The target was an XkdX family protein from Eubacteriales.

Target sequence: MKILISNKYYKTKEEAIEKLDVFFAMGKLTIDEYMELTMLAETVYTPPVVEPLPEEVPVEGTLAV

Starting antibody Fv, numbered sequentially along each chain: VH: QVQLVQSGAEVKKPGSSVKVSCKASGYTFTYAFFSWVRQAPGQGLEYLGYIIAHNGYTNYNEKFKGRVTITADKSTSTAYMELSSLRSEDTAVYYCARFYGDLATGELTSVWGQGTMVTVSS VL: DVVMTQSPLSLPVTLGQPASISCRSSQSLLSSSGNSYLNWFQQRPGQSPRRLIYKASTRDSGVPDRFSGSGSGTDFTLKISRVEAEDVGVYYCMQSHQLPLTFGQGTKLEIK

This is the structural model for those sequences.
Amino acid sequence: MKILISNKYYKTKEEAIEKLDVFFAMGKLTIDEYMELTMLAETVYTPPVVEPLPEEVPVEGTLAV
Amino acid sequence: QVQLVQSGAEVKKPGSSVKVSCKASGYTFTYAFFSWVRQAPGQGLEYLGYIIAHNGYTNYNEKFKGRVTITADKSTSTAYMELSSLRSEDTAVYYCARFYGDLATGELTSVWGQGTMVTVSS
Amino acid sequence: DVVMTQSPLSLPVTLGQPASISCRSSQSLLSSSGNSYLNWFQQRPGQSPRRLIYKASTRDSGVPDRFSGSGSGTDFTLKISRVEAEDVGVYYCMQSHQLPLTFGQGTKLEIK
Repeated sequence: MKILISNKYYKTKEEAIEKLDVFFAMGKLTIDEYMELTMLAETVYTPPVVEPLPEEVPVEGTLAV
Repeated sequence: QVQLVQSGAEVKKPGSSVKVSCKASGYTFTYAFFSWVRQAPGQGLEYLGYIIAHNGYTNYNEKFKGRVTITADKSTSTAYMELSSLRSEDTAVYYCARFYGDLATGELTSVWGQGTMVTVSS
Repeated sequence: DVVMTQSPLSLPVTLGQPASISCRSSQSLLSSSGNSYLNWFQQRPGQSPRRLIYKASTRDSGVPDRFSGSGSGTDFTLKISRVEAEDVGVYYCMQSHQLPLTFGQGTKLEIK
């Protein structure tokens, strides 16, 4: 899964996350692996974040604090 | 920062049900999960279950044998835990916790609610 | 279920001295990726738990570097290099390798 996500094998982030959901539901991923791979997918498939006015802390949204 | 704010303390009679809410504010990462953990007075931590908010997948500790139901409402960023057929031994502080990736730091992190005291007595 | 066993259950420590807490699992927590899915939590008096360590040795965000975790497979250790007054509380290990998630019994750290 990590190699496939890193190389953007899936067309979209949503497709990649759906595969991770299935693997997790099947017991093939631990909780920590699932979270690490979903973060990787967010990083790889997310276009550059629009900078919030003067914030450097974790950004509110789908992937940050 | 993500914050989790739980509903207030409750006093319940045996045989009834309680539903505790856990509202996320500041940020909601839809692919993280919300876990529920409890702590009886003077005792350790005990896992109840989790929900993955974006797909509704749940897991429950079989110790509770279907007395626990965990739900989420994505539109309000709120998770719920309902415990039915209450007994005196269910008296505990109930915590919600959220685990998520922090894009700014690239690290996994967690946040816990303040806890909800549920007292079961006749 | 994976049984998590902590020792000691009570740990009086002199301020400024090191502390060490052991955690053992009834099954290996080692994944095929080489990670051990063992977590350490701190619960200060009257507060919610806070994760200190995940994947056996990785500090969570904002955790002081005097906390360190080590171990693999079934045997794990949390170390505090110099105990401070704010470190008083109960420490729990927890495995996240398989469901249900299970906690150790807790270790109460006190300043003597």

All structures and binding outcomes described here were computed predictions, and none was measured in an assay.

## Mutant 1

The starting design served as the first template, although it could not be placed reliably on the target. The first mutant combined heavy-chain Phe29Ser, Phe99Tyr and Ala104Leu. With these mutations, the antibody was predicted to bind much like the template. Its placement was still uncertain, so no contacts could be assigned, and the mutations were dropped.

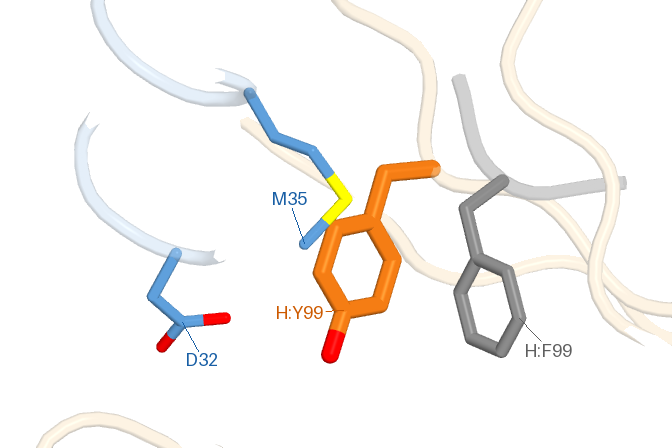
Heavy-chain Phe99Tyr is shown with the old side chain in gray, the new one in orange, and target Asp32 and Met35 in blue. Throughout, dashed lines are the polar contacts of just the one model drawn; the description keeps to bonds found in a majority of the models.

## Mutant 2

Heavy-chain Phe29Ile and Tyr31Trp, both in CDR-H1, were combined with light-chain Lys55Tyr in CDR-L2. This form was predicted to grip the target less tightly. Neither it nor the template had a dependable binding mode from which to infer a cause, and the template was kept.

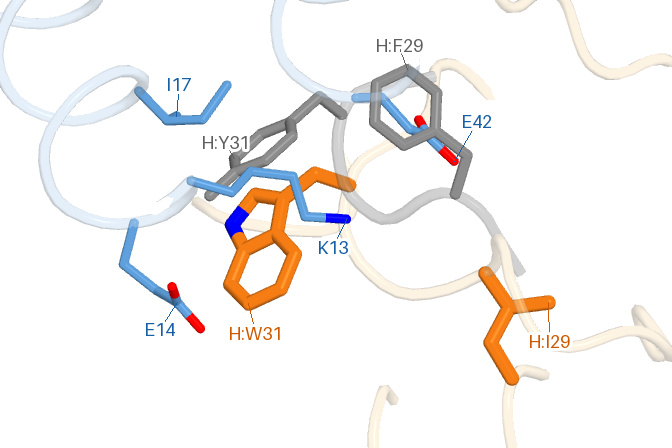
Heavy-chain Tyr31Trp and Phe29Ile appear with target Lys13, Glu14, Ile17 and Glu42, the old binder overlaid on the new pose.

## Mutant 3

Heavy-chain Asn55Tyr in CDR-H2 was joined by Tyr100Leu and Ala104Met in CDR-H3. The variant was a worse predicted binder than the template and was discarded. Its position on the target also remained unresolved.

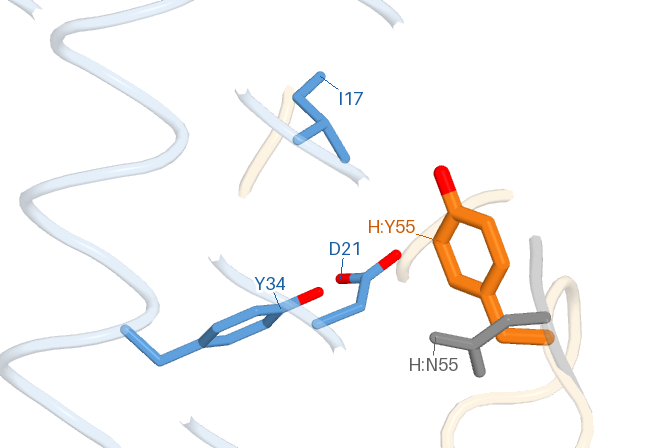
Heavy-chain Asn55Tyr is shown with target Ile17, Asp21 and Tyr34.

## Mutant 4

Heavy-chain Ile52Leu exchanged a CDR-H2 residue with no assignable contacts for its isomer. With this single mutation, the antibody was predicted to bind far more tightly.

A defined complex emerged, with the leucine against target Phe24 and Tyr34. Leucine branches one carbon farther from the backbone than isoleucine, which probably let it fit these aromatic rings better at the same size. The mutant became the template.

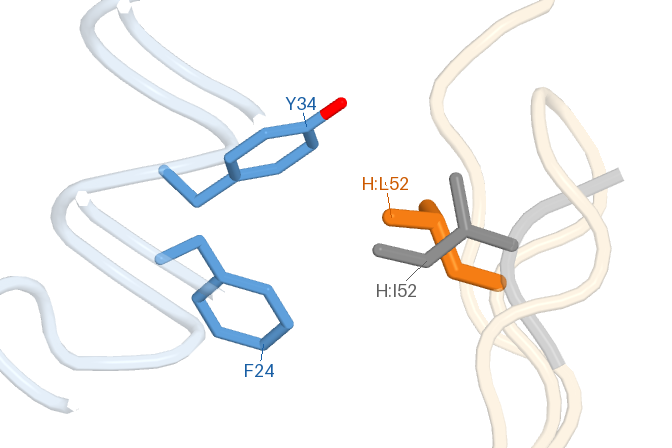
Heavy-chain Ile52Leu is shown with target Phe24 and Tyr34.

## Mutant 5

Heavy-chain Phe29Tyr was combined with light-chain Ser31Arg and Ser96Lys. The phenylalanine had rested on target Thr38, Met39 and Glu42. Light-chain Ser31 had only grazed target Glu33, as Ser96 had target Thr30 and Asp32. The new form was predicted to grip more tightly and became the template.

The tyrosine stayed against target Thr38 and Met39, adding hydrogen bonds to their backbones and to the Thr38 side chain. The arginine lay along target Thr30, formed a salt bridge with Glu33 and hydrogen-bonded to the Lys28 backbone. The lysine met target Ile31 and formed a salt bridge with Asp32. Nearby, light-chain Tyr37 moved its hydrogen bond from target Glu33 to Glu36. Both the added hydroxyl and the positive charges facing an acidic patch plausibly helped, but their shares could not be separated.

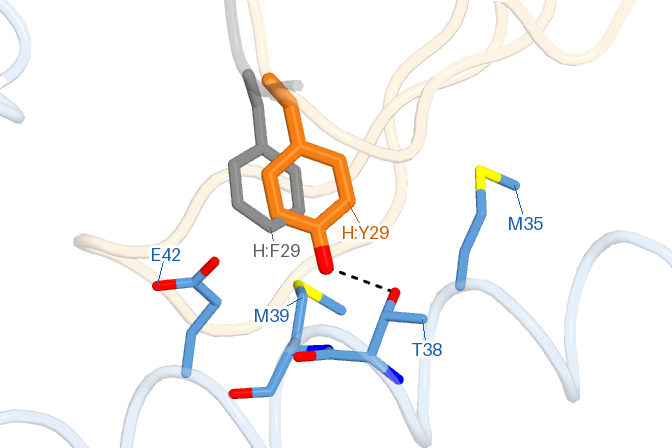
Heavy-chain Phe29Tyr appears with target Met35, Thr38, Met39 and Glu42, the old binder overlaid on the new pose.

## Mutant 6

Heavy-chain Gly101Ala added a methyl group where glycine had lightly brushed target Met35 and Met39. The variant was about as good a predicted binder as the template. The alanine rested on target Met39, apparently too small a gain to matter, and was not retained.

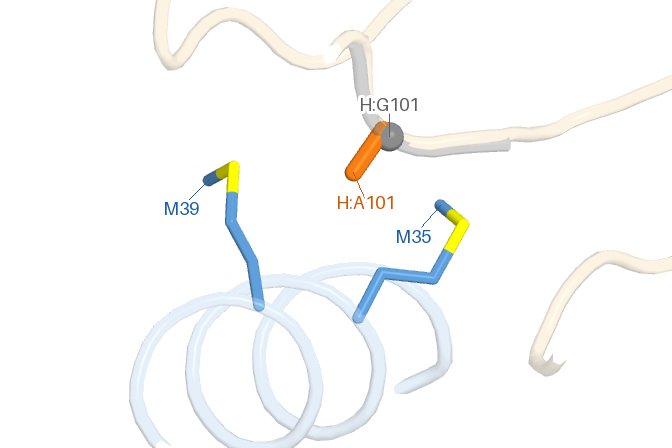
Heavy-chain Gly101Ala is shown with target Met35 and Met39.

## Mutant 7

Heavy-chain Tyr50Asp and Glu107Asp accompanied light-chain Leu99Ile. The tyrosine had covered target Phe24 and Ile31, while the glutamate and leucine had just reached target Met39 and Ile31, respectively. With these mutations, predicted binding was looser, and the template stayed.

Heavy-chain Asp50 kept only a faint contact with target Ile31, and heavy-chain Leu52 came away from target Phe24. Placing a short, charged group against a hydrophobic patch was a likely cause, although it was not tested alone.

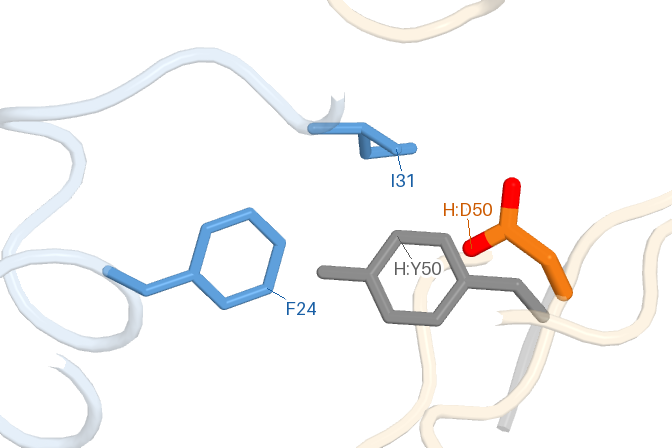
Heavy-chain Tyr50Asp is shown with target Phe24 and Ile31.

## Mutant 8

Heavy-chain Tyr31Leu and Leu103Trp were made with light-chain Tyr37Trp. Heavy-chain Tyr31 had spanned target Ile17, Tyr34, Thr38 and Glu42, and heavy-chain Leu103 had met target Met39 and Glu42. The light-chain tyrosine had lain against target Asp32 and Glu33 and hydrogen-bonded to Glu36. This form was predicted to grip far less tightly and was rejected.

It could no longer be placed with confidence. Loss of the tyrosine contacts or crowding by the tryptophans might have been responsible.

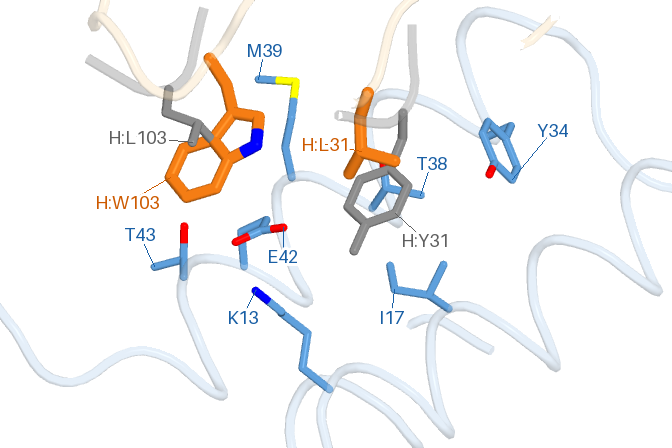
Heavy-chain Tyr31Leu and Leu103Trp are shown with target residues including Ile17, Tyr34, Thr38, Met39 and Glu42.

## Mutant 9

Heavy-chain Tyr100Lys was combined with light-chain Arg31Tyr and Leu99Phe. The arginine had engaged target Lys28, Thr30 and Glu33, whereas the old tyrosine and leucine had only skimmed target Met35 and Ile31, respectively. The variant was a far worse predicted binder than the template, which was kept.

No reliable binding mode remained. Tyrosine could not have replaced the salt bridge to target Glu33, but the other mutations may also have contributed.

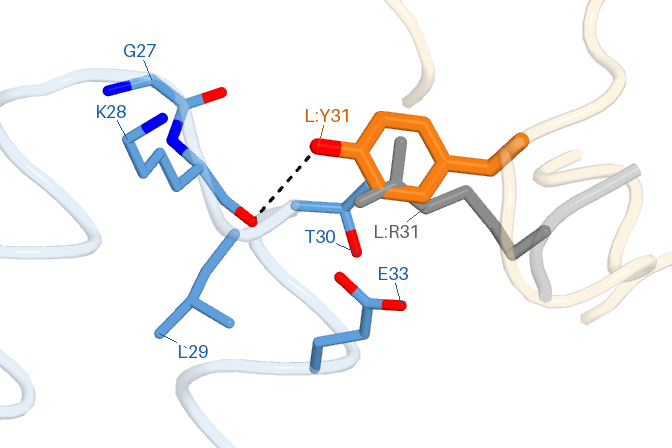
Light-chain Arg31Tyr is shown with target Gly27, Lys28, Leu29, Thr30 and Glu33.

## Mutant 10

Light-chain Lys55Phe replaced a lysine that had formed a salt bridge with target Glu36. With this mutation alone, the antibody was predicted to bind far more loosely.

The phenylalanine found no lasting contact, and the antibody shifted on the target. Light-chain Tyr37 lost its hydrogen bond to target Glu36, and heavy-chain His54 lost its packing against target Asp21. The charge pair therefore seemed to anchor the whole arrangement, and the lysine was kept.

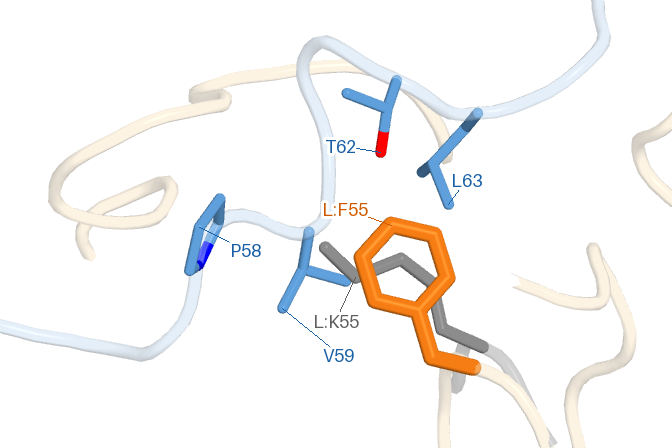
Light-chain Lys55Phe appears with target Pro58, Val59, Thr62 and Leu63, the old binder overlaid on the new pose.

## Mutant 11

Heavy-chain Tyr27His altered a CDR-H1 residue that had made no consistent contact with the target. This form was predicted to grip about as tightly as the template. The histidine likewise found no partner, which probably explained the tolerance, although heavy-chain Tyr57 slipped off target Phe24. The mutation was not carried forward.

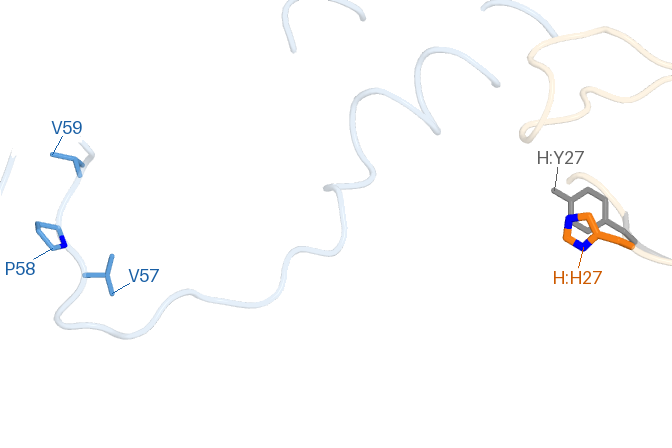
Heavy-chain Tyr27His is shown with target Val57, Pro58 and Val59.

## Mutant 12

Heavy-chain Asp102Gly removed a CDR-H3 side chain in marginal contact with target Met39. The variant was a worse predicted binder and was set aside.

The glycine made no persistent contact. Heavy-chain Tyr31, Leu52 and Phe99 parted from target Tyr34, Phe24 and Met35, respectively, while heavy-chain Tyr29 and Tyr100 settled against that methionine. These scattered changes suggested that the aspartate had helped to hold the loop in shape.

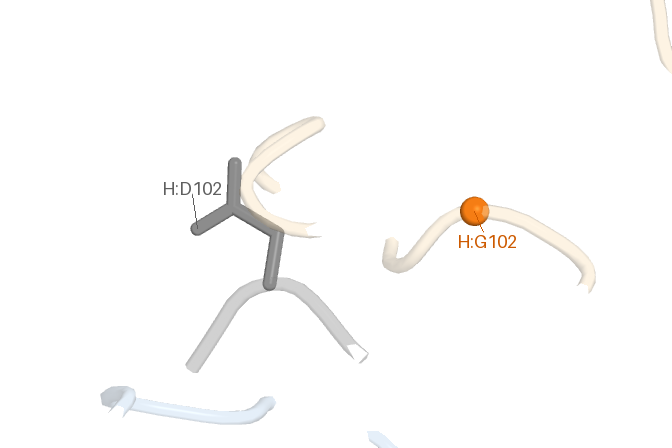
Heavy-chain Asp102Gly appears with the old binder overlaid on the new pose and no target residue near enough to draw.

## Mutant 13

Heavy-chain Phe33Val, Gly101Glu and Gly106Met were made together. The phenylalanine had nestled among target Phe24, Ile31, Tyr34 and Met35. Both glycines had grazed target Met39, and the first also Met35. With these mutations, predicted binding was far looser, and the template stayed.

The valine reached only target Ile31 and Tyr34, the glutamate pressed against the like-charged target Asp32, and the methionine met target Met39. The antibody also shifted. An underfilled hydrophobic patch and charge repulsion were both plausible causes.

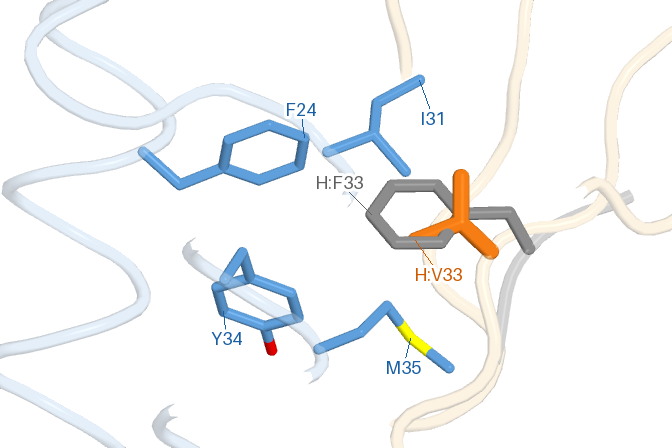
Heavy-chain Phe33Val is shown with target Phe24, Ile31, Tyr34 and Met35.

## Mutant 14

Heavy-chain Tyr57Leu and Phe99Asp were combined with light-chain His97Val. The tyrosine had lain on target Phe24 and Ala25 and the phenylalanine on target Met35, while the histidine had scarcely reached target Thr30. This form was predicted to grip more tightly and became the template.

Each new residue kept its predecessor's partners, and light-chain Leu101 lost its contact with target Ile31. The contacts thus did not explain the gain, and no single mutation could be credited.

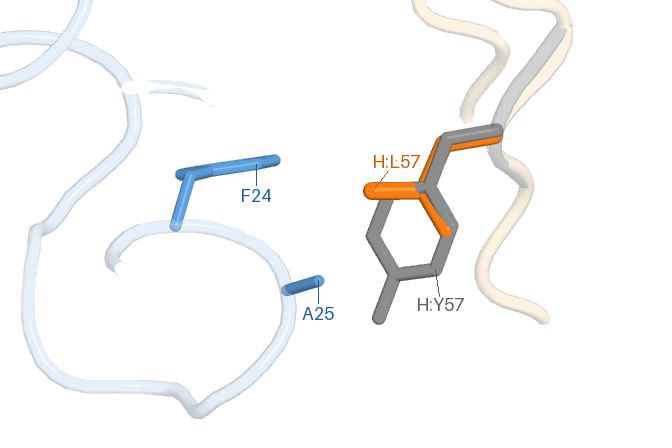
Heavy-chain Tyr57Leu is shown with target Phe24 and Ala25.

## Mutant 15

Heavy-chain Asp99Glu and Leu103Tyr accompanied light-chain Lys96Ser. The aspartate had touched target Met35, the leucine target Met39 and Glu42, and the lysine target Ile31 and Asp32. The variant was about as good a predicted binder as the template, which was retained.

The glutamate still met target Met35, while the tyrosine kept only target Glu42. The serine replaced the salt bridge to target Asp32 with a hydrogen bond, suggesting that a neutral polar partner could suffice in this combination.

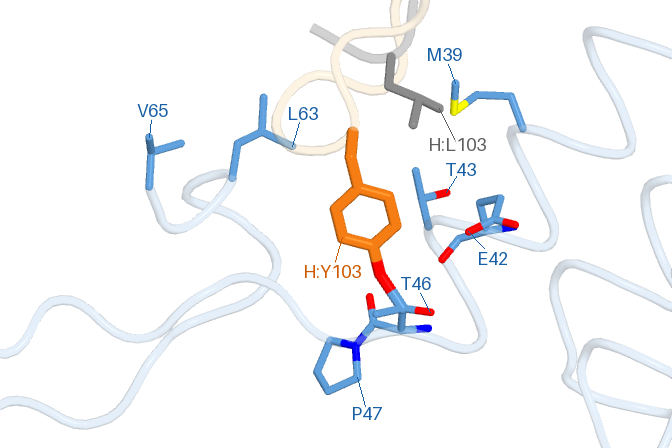
Heavy-chain Leu103Tyr is shown with target residues including Met39, Glu42 and Thr43.

## Mutant 16

Heavy-chain Leu103Tyr recurred, now with heavy-chain Leu108Lys and light-chain Lys96Leu. Heavy-chain Leu108 had sat among target Asp32, Met35, Glu36 and Met39, and the other two residues had the template contacts just described. With these mutations, the antibody was predicted to bind far more loosely, and none was kept.

The binding mode shifted, and the tyrosine moved to target Thr43. Heavy-chain Lys108 traded broad packing for a salt bridge with target Asp32, while light-chain Leu96 only brushed target Thr30 and Asp32. Because the tyrosine had been tolerated in Mutant 15, the other two mutations were the likelier causes.

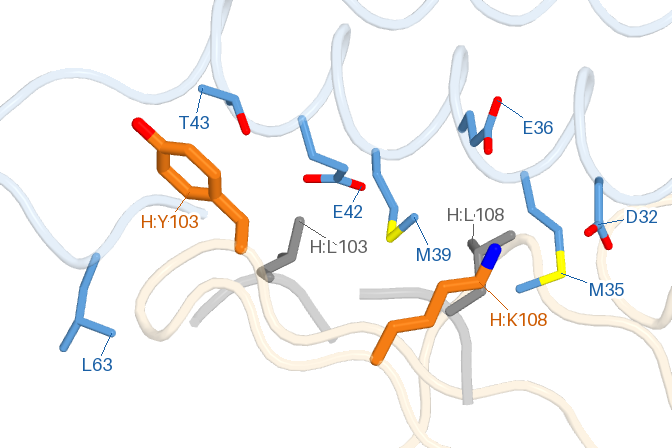
Heavy-chain Leu108Lys and Leu103Tyr are shown with target residues including Asp32, Met35, Glu36, Met39, Glu42 and Thr43.

## Mutant 17

Heavy-chain Phe33Tyr, His54Asn and Leu57Arg were combined. The phenylalanine had contacted target Phe24, Ile31, Tyr34 and Met35, the histidine had hydrogen-bonded to target Asp21, and the leucine had covered target Phe24 and Ala25. This form was predicted to grip far less tightly and was rejected.

The tyrosine gained a hydrogen bond to target Asp32 but left Phe24 and Tyr34. The asparagine lost the bond to target Asp21, while the arginine kept the leucine's partners. Heavy-chain Asp99 also came close to target Asp32. Lost contacts and this repulsion probably outweighed the new bond.

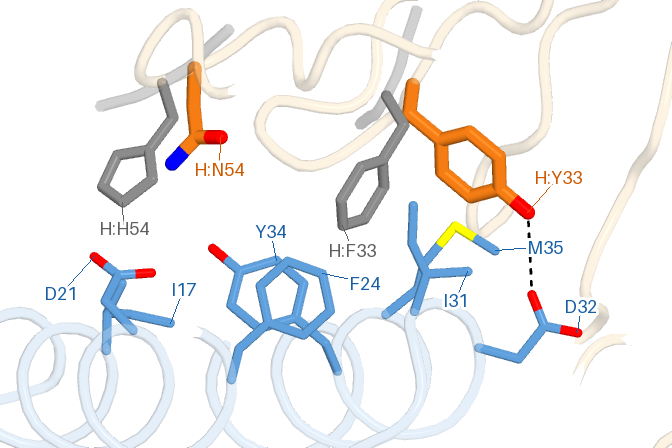
Heavy-chain Phe33Tyr and His54Asn are shown with target residues including Asp21, Phe24, Ile31, Asp32, Tyr34 and Met35.

## What the predictions favored

Mutant 14 was the best design overall. It carried heavy-chain Phe29Tyr, Ile52Leu, Tyr57Leu and Phe99Asp with light-chain Ser31Arg, Ser96Lys and His97Val. It was predicted to bind far better than the starting design, and its interface was modelled with moderate confidence.

Final sequence: VH: QVQLVQSGAEVKKPGSSVKVSCKASGYTYTYAFFSWVRQAPGQGLEYLGYILAHNGLTNYNEKFKGRVTITADKSTSTAYMELSSLRSEDTAVYYCARDYGDLATGELTSVWGQGTMVTVSS VL: DVVMTQSPLSLPVTLGQPASISCRSSQSLLRSSGNSYLNWFQQRPGQSPRRLIYKASTRDSGVPDRFSGSGSGTDFTLKISRVEAEDVGVYYCMQKVQLPLTFGQGTKLEIK

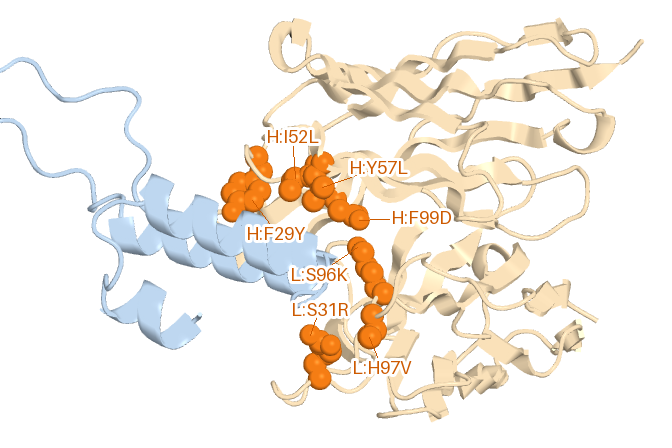
The whole final complex is shown with the target in pale blue, the antibody in pale orange and the side chains that differ from the start as orange spheres.

The predictions favored well-fitted hydrophobic side chains over target Phe24, Ile31, Tyr34 and Met35. Heavy-chain Leu52 had the clearest support, with aromatic Phe33 and Tyr50 and aliphatic Leu57 of the same chain completing the cover. Heavy-chain Tyr29, Tyr31, Leu103 and Leu108 extended the packing toward target Thr38, Met39 and Glu42, with the first of these also supplying hydrogen bonds.

At the target's acidic residues, the predictions favored positive or hydrogen-bonding partners. Light-chain Lys55 opposite target Glu36 was the best established, assisted by light-chain Tyr37. Light-chain Arg31 paired with target Glu33, lysine or possibly serine at light-chain position 96 with target Asp32, and heavy-chain His54 with target Asp21.

The predictions disfavored phenylalanine at light-chain position 55 and glycine at heavy-chain position 102. Less certainly, since the evidence came from combined mutations, they argued against shrinking the aromatic residues at heavy-chain positions 31, 33 and 50, putting a charge at heavy-chain position 108, or bringing a carboxylate close to target Asp32.